Engineer: The target is a DUF3168 domain-containing protein from Alphaproteobacteria, possibly just one domain of it. The site is a face of β-strands where exposed aromatic rings lie beside charged and polar groups. How does a nanobody cover the rings without stranding the charges?

The target sequence is: MSAGWELQKAVYDALSVPGVLAAPVYDDVPQGAAMPYVAIGDSTIALAGSKTDDGEDHSLTLHVWSQYAGRRETKELLGQIKAALHGRPLVLSGHALVRLRFDFASDFADVDEQTRHGVIRFAALTNPD

The starting nanobody is: DVQLQESGGGSVQAGGSLTLSCTASGLIGSIDLMGWYRQAPGKERELIATITSGRITQYKDSVQGRFIITRDNTGDNTKSTVTLQMNRLKPEDTAVYYCNTDNFRTYSETWGQGTRVTVSS

Backbone model:
């Protein structure tokens, strides 16, 4: 499987370990999923014409959705995602994860003012095994 | 699919200003996050600024106060133009600058082809 697919699977598995997140994580969000939850976005090759090696530089964004009054729930979930992923040596079948690095996180209220949305992004460098 | 067109790169002397522009088209429905990354030779890419469709901004500390990100959307959010005004440029700002968008409905990203900025002392 592609490095991008293996990366998404490894991230899903890491975040699905009981006790890691205070909310469910989905790679395919079911219609009507109850908040709070974390959604894993598709990974993409971040930069065209990238490296001198066979490696790939991936961008991966995760989303937090919350209806808690205030910022606490969203910020706690973003922090839990960061702690679970940044710098972690996740195992990708058939690929080496050279580096998994936190880029940024941001949270903001949705237009309905009852929903908060958090985004957190990571850079991942993979090589063929 | 989202399409990105970037413009505005070039060469400038230290202390100068440049304006980068990125037009995203094909957006459907509500809020996308747009932003600018840069990558200097031999360095990792770094995120420098983001802006939501609601115009909430964030900046990397190294550009805070010098760079200004703004965004103009169509009424149905099918096209957005993001502008990065870069002031008081320094040689360390030399990099290829990439526009990026994240679609909150499909959870997918799109990257621009990059535009080169060179700041000479």
């Amino acid at each position: 499987m592609s490095a991008g697919w293996e990366l998404q699977k490894a991230v899903y598995d890491a975040l699905s370990v009981p006790g890691v997140l205070a909310a469910p994580v989905y790679d395919d969000v079911p219609q009507g999923a109850a908040m709070p939850y974390v959604a894993i976005g598709d990974s993409t090759i971040a930069l065209a014409g990238s490296k001198t090696d066979d490696g790939e530089d991936h961008s991966l964004t995760l989303h937090v959705w919350s209806q808690y009054a205030g910022r606490r729930e969203t910020k706690e979930l973003l922090g839990q995602i960061k702690a679970a992923l940044h710098g972690r040596p996740l195992v990708l079948s058939g690929h080496a994860l050279v580096r998994l690095r936190f880029d940024f996180a941001s949270d903001f209220a949705d237009v309905d003012e009852q929903t908060r949305h958090g985004v957190i992004r990571f850079a991942a460098l993979t090589n063929p095994d | 699919d989202v399409q990105l067109q970037e413009s505005g790169g070039g060469s400038v002397q230290a202390g100068g200003s440049l304006t980068l522009s990125c037009t995203a088209s094909g957006l459907i429905g509500s809020i996308d996050l747009m932003g600018w990354y840069r990558q200097a030779p031999g360095k990792e890419r770094e995120l420098i600024a983001t802006i939501t469709s609601g115009r909430i901004t964030q900046y990397k500390d190294s550009v805070q106060g010098r760079f200004i990100i703004t965004r103009d959307n169509t009424g149905d959010n099918t096209k957005s133009t993001v502008t990065l005004q870069m002031n008081r440029l320094k040689p360390e700002d030399t990099a290829v600058y990439y526009c990026n968008t994240d679609n909150f409905r499909t959870y997918s990203e799109t990257w621009g082809q990059g535009t080169r900025v060179t700041v000479s002392s």

Analyst: All structures and binding effects here are computed, not measured. Numbering runs sequentially along each chain, with no antibody scheme, and substitutions are always in the nanobody.

Engineer: Take Asp102→Met + Glu109→Phe, in CDR3. Both acids form salt bridges with target Arg121, and Glu109 hydrogen-bonds to target Ser59 and Thr61.

Analyst: Predicted binding is sharply reduced, and no reliable pose emerges. Stripping the arginine of its acidic partners is probably costly, though this step cannot apportion the blame.

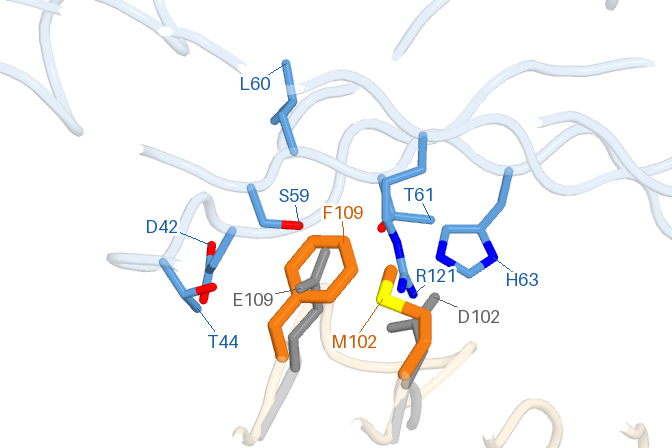
Asp102→Met + Glu109→Phe overlaid on the earlier pose near target Ser59, Thr61 and Arg121, with old side chains gray, new ones orange and target residues blue. In every panel, a dashed line is a polar contact in that particular model; a bond that most other predictions lack is treated as absent in the text.

Engineer: What about Thr52→Ile, in CDR2? The threonine rests against target Phe108.

Analyst: It is predicted to bind better and becomes the baseline. Isoleucine meets the same ring, and exchanging a hydroxyl for more hydrocarbon likely suits that nonpolar surface.

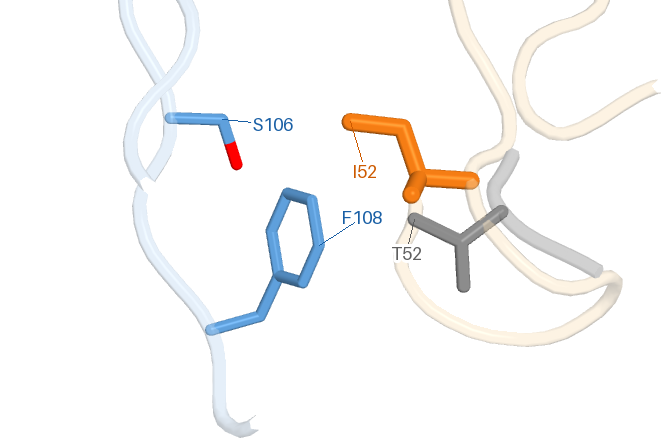
Thr52→Ile beside target Ser106 and Phe108.

Engineer: And Asp102→Phe, at the aspartate paired with target Arg121?

Analyst: Predicted binding falls steeply, and the placement becomes uncertain. Glu109 is still present, so one acid apparently cannot compensate, although the ring's bulk may matter alongside the lost charge.

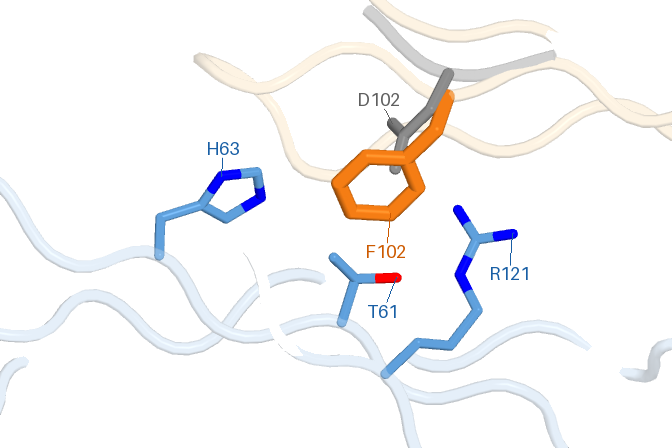
Asp102→Phe overlaid on the earlier pose near target Thr61, His63 and Arg121.

Engineer: Consider Thr57→Ile + Asp102→Glu. Thr57, in CDR2, has no lasting target contact, while Asp102 has that salt bridge.

Analyst: Predicted binding is improved, and both are carried forward. Glu102 keeps the bridge and hydrogen-bonds to target Thr61 and His63, while nanobody Gln58 loses its bond to target Ser106. Ile57 stays uninvolved. Glutamate's longer reach is a plausible explanation, but neither substitution is tested alone.

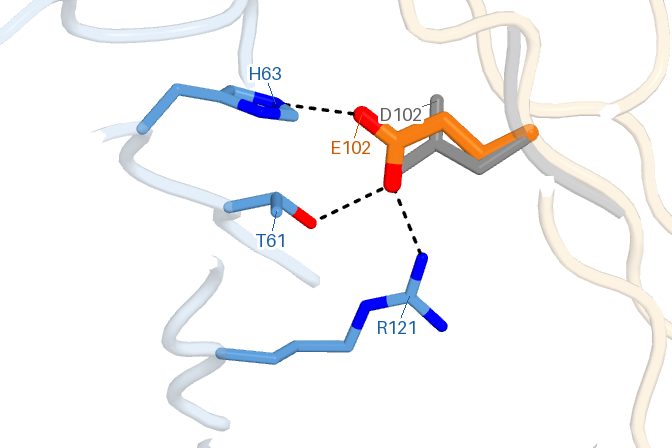
Asp102→Glu near target Thr61, His63 and Arg121.

Engineer: What does Tyr107→Asp do? This CDR3 tyrosine lies against target Ala39, Gly41 and His63 and hydrogen-bonds to target Trp65.

Analyst: The variant is predicted to bind much worse. The nanobody adopts a different pose, with Asp107 making no consistent contact. A short, charged side chain presumably cannot replace the ring's broad packing.

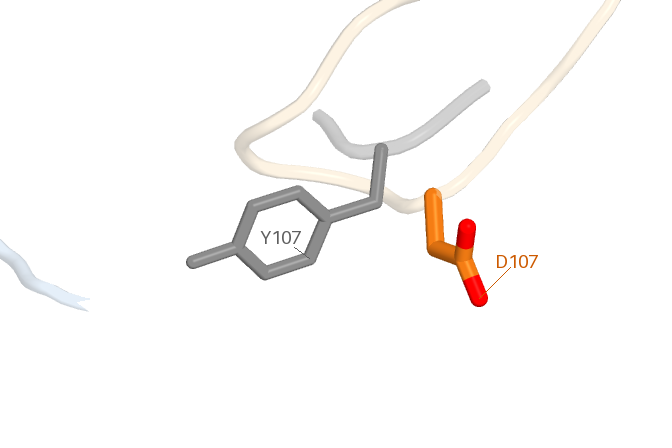
Tyr107→Asp with the old binder overlaid on the new pose, and no target residue near enough to draw.

Engineer: How about Arg105→Leu? That CDR3 arginine has no persistent contact with the target.

Analyst: Predicted binding is greatly reduced. Leucine makes no persistent contact either, so the contacts leave this loss unexplained.

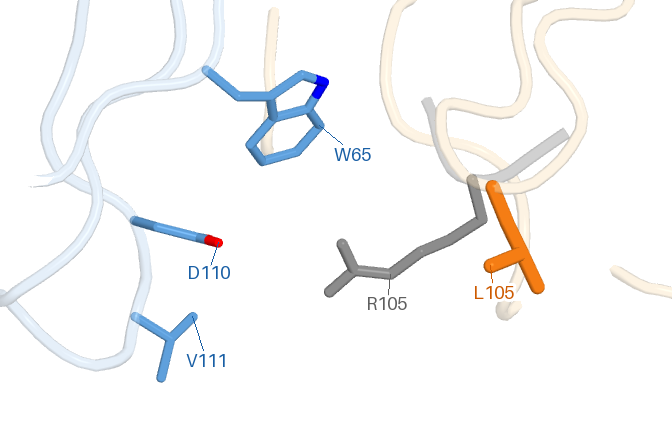
Arg105→Leu near target Trp65, Asp110 and Val111.

Engineer: Take Tyr107→Ala, at the ring that meets target Ala39, Gly41, His63 and Trp65.

Analyst: It is predicted to bind far worse, with no dependable pose. Alanine adds no charge, so losing the tyrosine itself is the likely problem common to this and the aspartate variant.

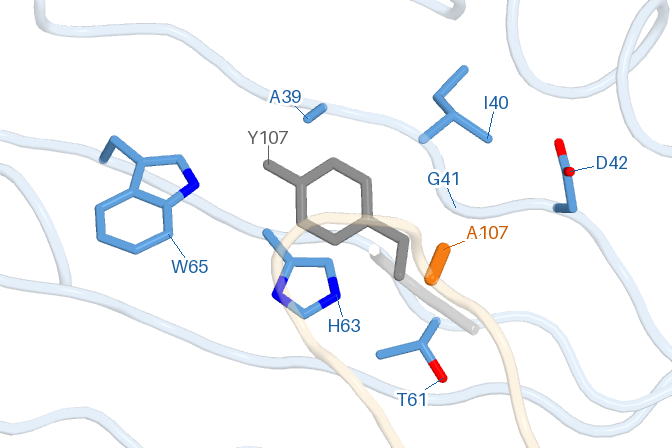
Tyr107→Ala overlaid on the earlier pose near target Ala39, Gly41, His63 and Trp65.

Engineer: And Glu109→Lys? In the baseline, this glutamate hydrogen-bonds to target Thr44 and Ser59 and pairs with target Arg121.

Analyst: Predicted binding drops heavily, and the model settles on no clear arrangement. Lysine would put a positive charge beside the arginine, probably turning attraction into repulsion.

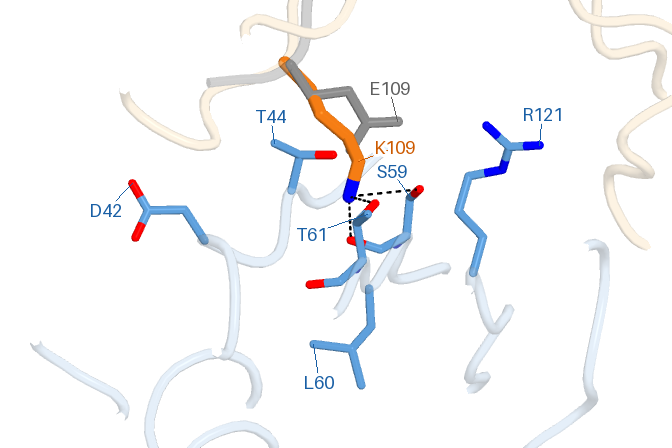
Glu109→Lys near target Thr44, Ser59, Thr61 and Arg121.

Engineer: What about Ile52→Lys + Glu109→Thr? Ile52 touches target Phe108, and Glu109 engages target Thr44, Ser59 and Arg121.

Analyst: The pair is predicted to bind much worse and lacks a trustworthy pose. Placing a charge at the aromatic patch and removing an acid from the polar cluster could each be responsible.

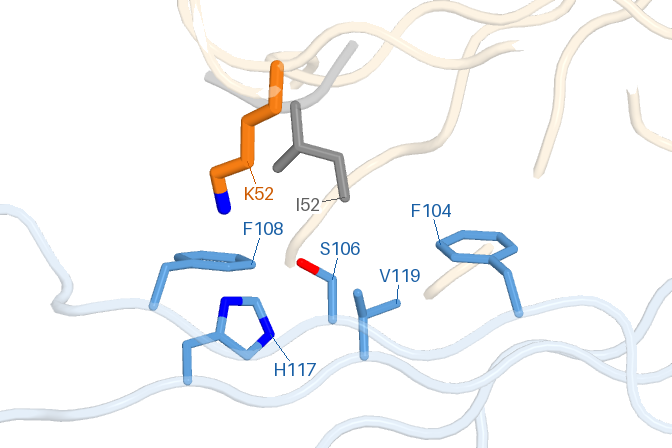
Ile52→Lys overlaid on the earlier pose near target Phe104, Ser106 and Phe108.

Engineer: How does Ile52→Gly fare, at that contact with target Phe108?

Analyst: Predicted binding is strongly reduced, with no convincing placement. Glycine offers the ring no side chain and may loosen CDR2. Together with the threonine comparison, this suggests the position rewards nonpolar bulk.

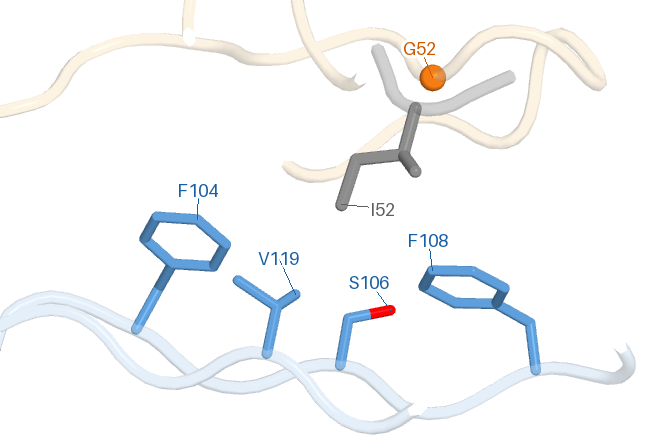
Ile52→Gly overlaid on the earlier pose near target Phe104, Phe108 and Val119.

Engineer: Consider Glu102→Asp + Phe104→Leu. Glu102 engages target Thr61, His63 and Arg121. The nanobody's Phe104, in CDR3, nestles among target His63, Phe108, His117 and Val119.

Analyst: Predicted binding is essentially unchanged, so the baseline stays. Asp102 retains only the salt bridge, Leu104 loses only His117, and nanobody Arg105 gains a bridge to target Asp110. Nanobody Arg45 also sits near the like charge of target Arg101. Effects may offset each other, but the result cautions against crediting Glu102 alone for the earlier gain.

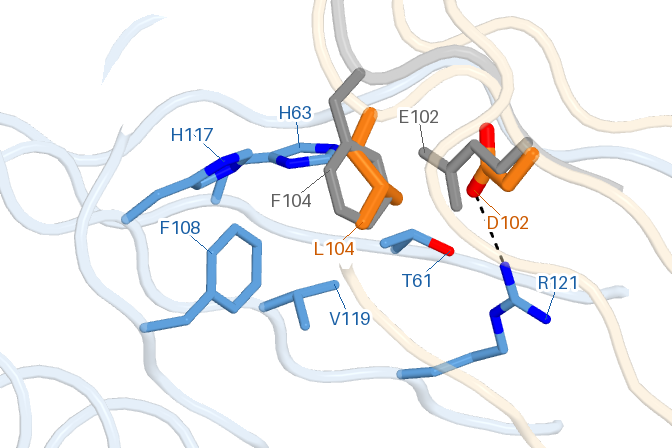
Glu102→Asp + Phe104→Leu near target His63, Phe108, Val119 and Arg121.

Engineer: And Glu102→Trp + Tyr107→Asn? The glutamate contacts target Thr61, His63 and Arg121; the tyrosine contacts target Ala39, Gly41, His63 and Trp65.

Analyst: This is predicted to bind far worse, and its orientation is unresolved. Both the acid and the tyrosine ring disappear, and earlier steps suggest either loss could suffice.

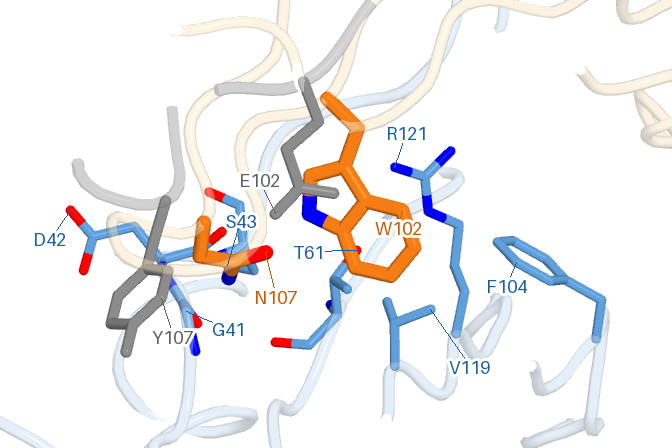
Glu102→Trp + Tyr107→Asn overlaid on the earlier pose near target Gly41, Thr61 and Arg121.

Engineer: What of Gln58→Ile, in CDR2? The glutamine currently hydrogen-bonds to the backbone of target Ala105.

Analyst: Predicted binding is improved, making this the baseline. Ile58 lies against target Phe104. Nanobody Tyr37 gains packing with target Asp103, while Glu109 loses its bond to target Thr44. Covering an exposed ring is probably worth more than a hydrogen bond that water can also supply.

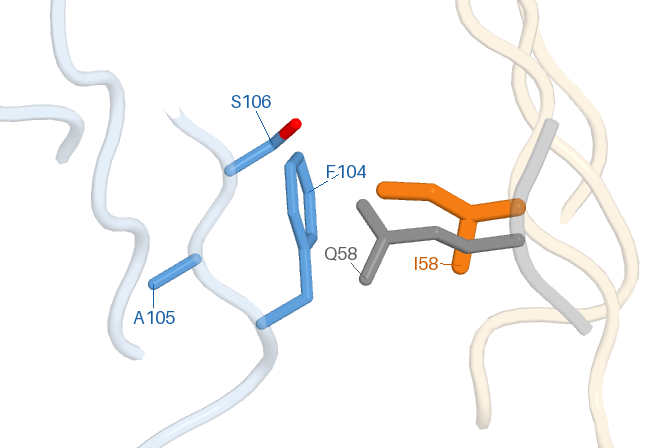
Gln58→Ile beside target Phe104, Ala105 and Ser106.

Engineer: Take Leu33→Pro + Glu102→Ile. Leu33, in CDR1, touches target Phe104, while Glu102 engages target Thr61, His63 and Arg121.

Analyst: Predicted binding is severely reduced, leaving no credible pose. Removing the acid fits the earlier losses at 102. Proline might also distort the backbone, but its share cannot be separated.

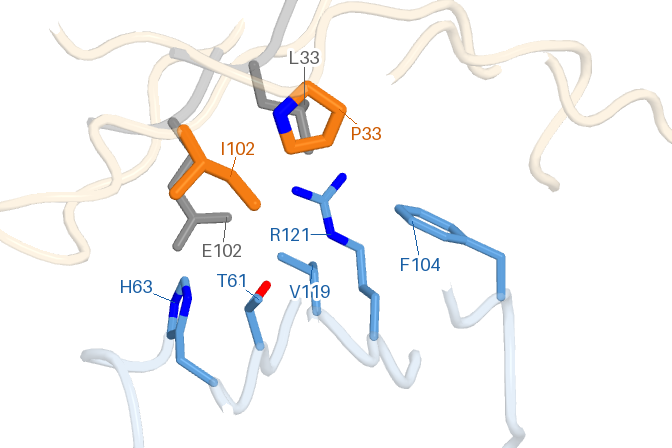
Leu33→Pro + Glu102→Ile near target Thr61, His63, Phe104 and Arg121.

Engineer: How about Ile58→Ala, where the isoleucine meets target Phe104?

Analyst: It is predicted to bind much worse. Ala58 makes no sustained contact, nanobody Tyr37 loses its packing with target Asp103, and Glu109 trades a hydrogen bond to target Thr61 for one to Thr44. Being nonpolar seems insufficient here: the side chain must reach the ring.

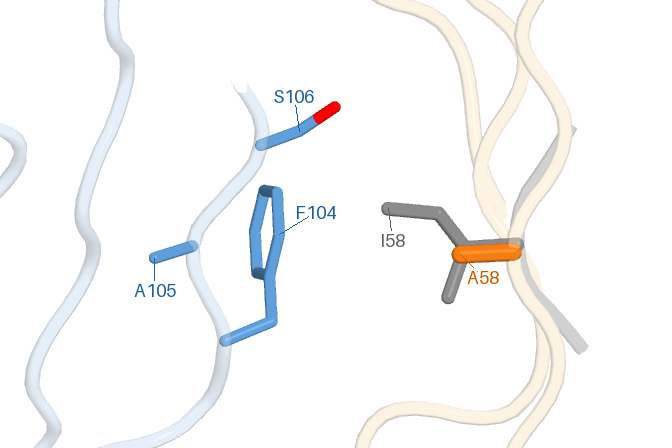
Ile58→Ala beside target Phe104, Ala105 and Ser106.

Engineer: And Ser53→Leu? This CDR2 serine only grazes target Phe108.

Analyst: Predicted binding holds about level, and the serine stays. Leucine does pack against the ring, and nanobody Tyr98 gains a hydrogen bond to the backbone of target Ala48, but Glu102 loses its bond to target Thr61. Perhaps these cancel, or the ring is already adequately covered.

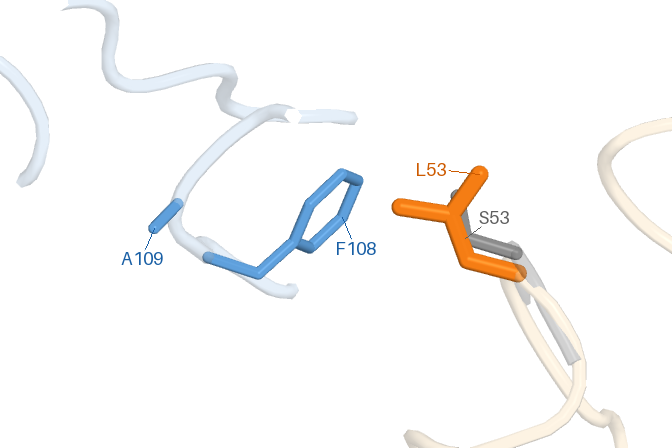
Ser53→Leu near target Phe108 and Ala109.

Engineer: What does Ile56→Trp do? That CDR2 isoleucine also leans on target Phe108.

Analyst: Predicted binding is much the same, so Ile56 remains. Tryptophan meets the same ring without finding another partner, which may explain why its extra size earns nothing.

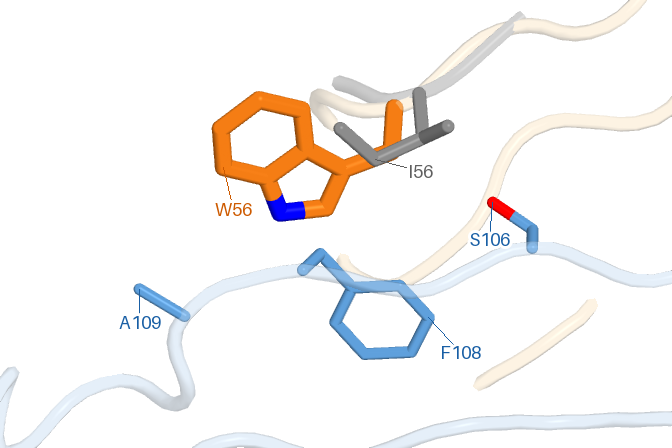
Ile56→Trp near target Ser106, Phe108 and Ala109.

Engineer: Which design comes out best overall?

Analyst: The one carrying Thr52→Ile + Thr57→Ile + Gln58→Ile + Asp102→Glu. It is predicted to bind far better than the start, with a confidently modelled interface.

Its sequence is: DVQLQESGGGSVQAGGSLTLSCTASGLIGSIDLMGWYRQAPGKERELIATIISGRIIIYKDSVQGRFIITRDNTGDNTKSTVTLQMNRLKPEDTAVYYCNTENFRTYSETWGQGTRVTVSS

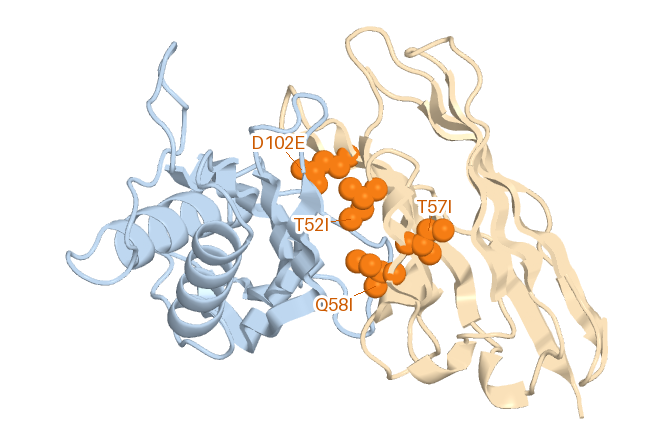
The final complex, with the target pale blue, the nanobody pale orange and side chains that differ from the start as orange spheres.

Engineer: So what does this target want from a binder?

Analyst: The predictions favor acids at nanobody positions 102 and 109 facing target Arg121, Tyr107 lying across target Ala39, Gly41 and His63, and isoleucines at 52 and 58 covering target Phe108 and Phe104, respectively. Nanobody position 104 fills a neighboring hollow, where leucine appears tolerable alongside Asp102.

The framework contributes too, though these positions are never varied: nanobody Tyr37 hydrogen-bonds to target Asp103 and Arg121, Glu44 pairs with target Arg99 and Arg101, Arg45 pairs with target Asp57, and Trp111 packs around target Ala46.

The predictions argue against removing or reversing the CDR3 acids, shrinking the side chains at 52, 58 or 107, and swapping Arg105 for leucine, despite its lack of steady contact. Extra bulk at 53 or 56 brings no predicted gain.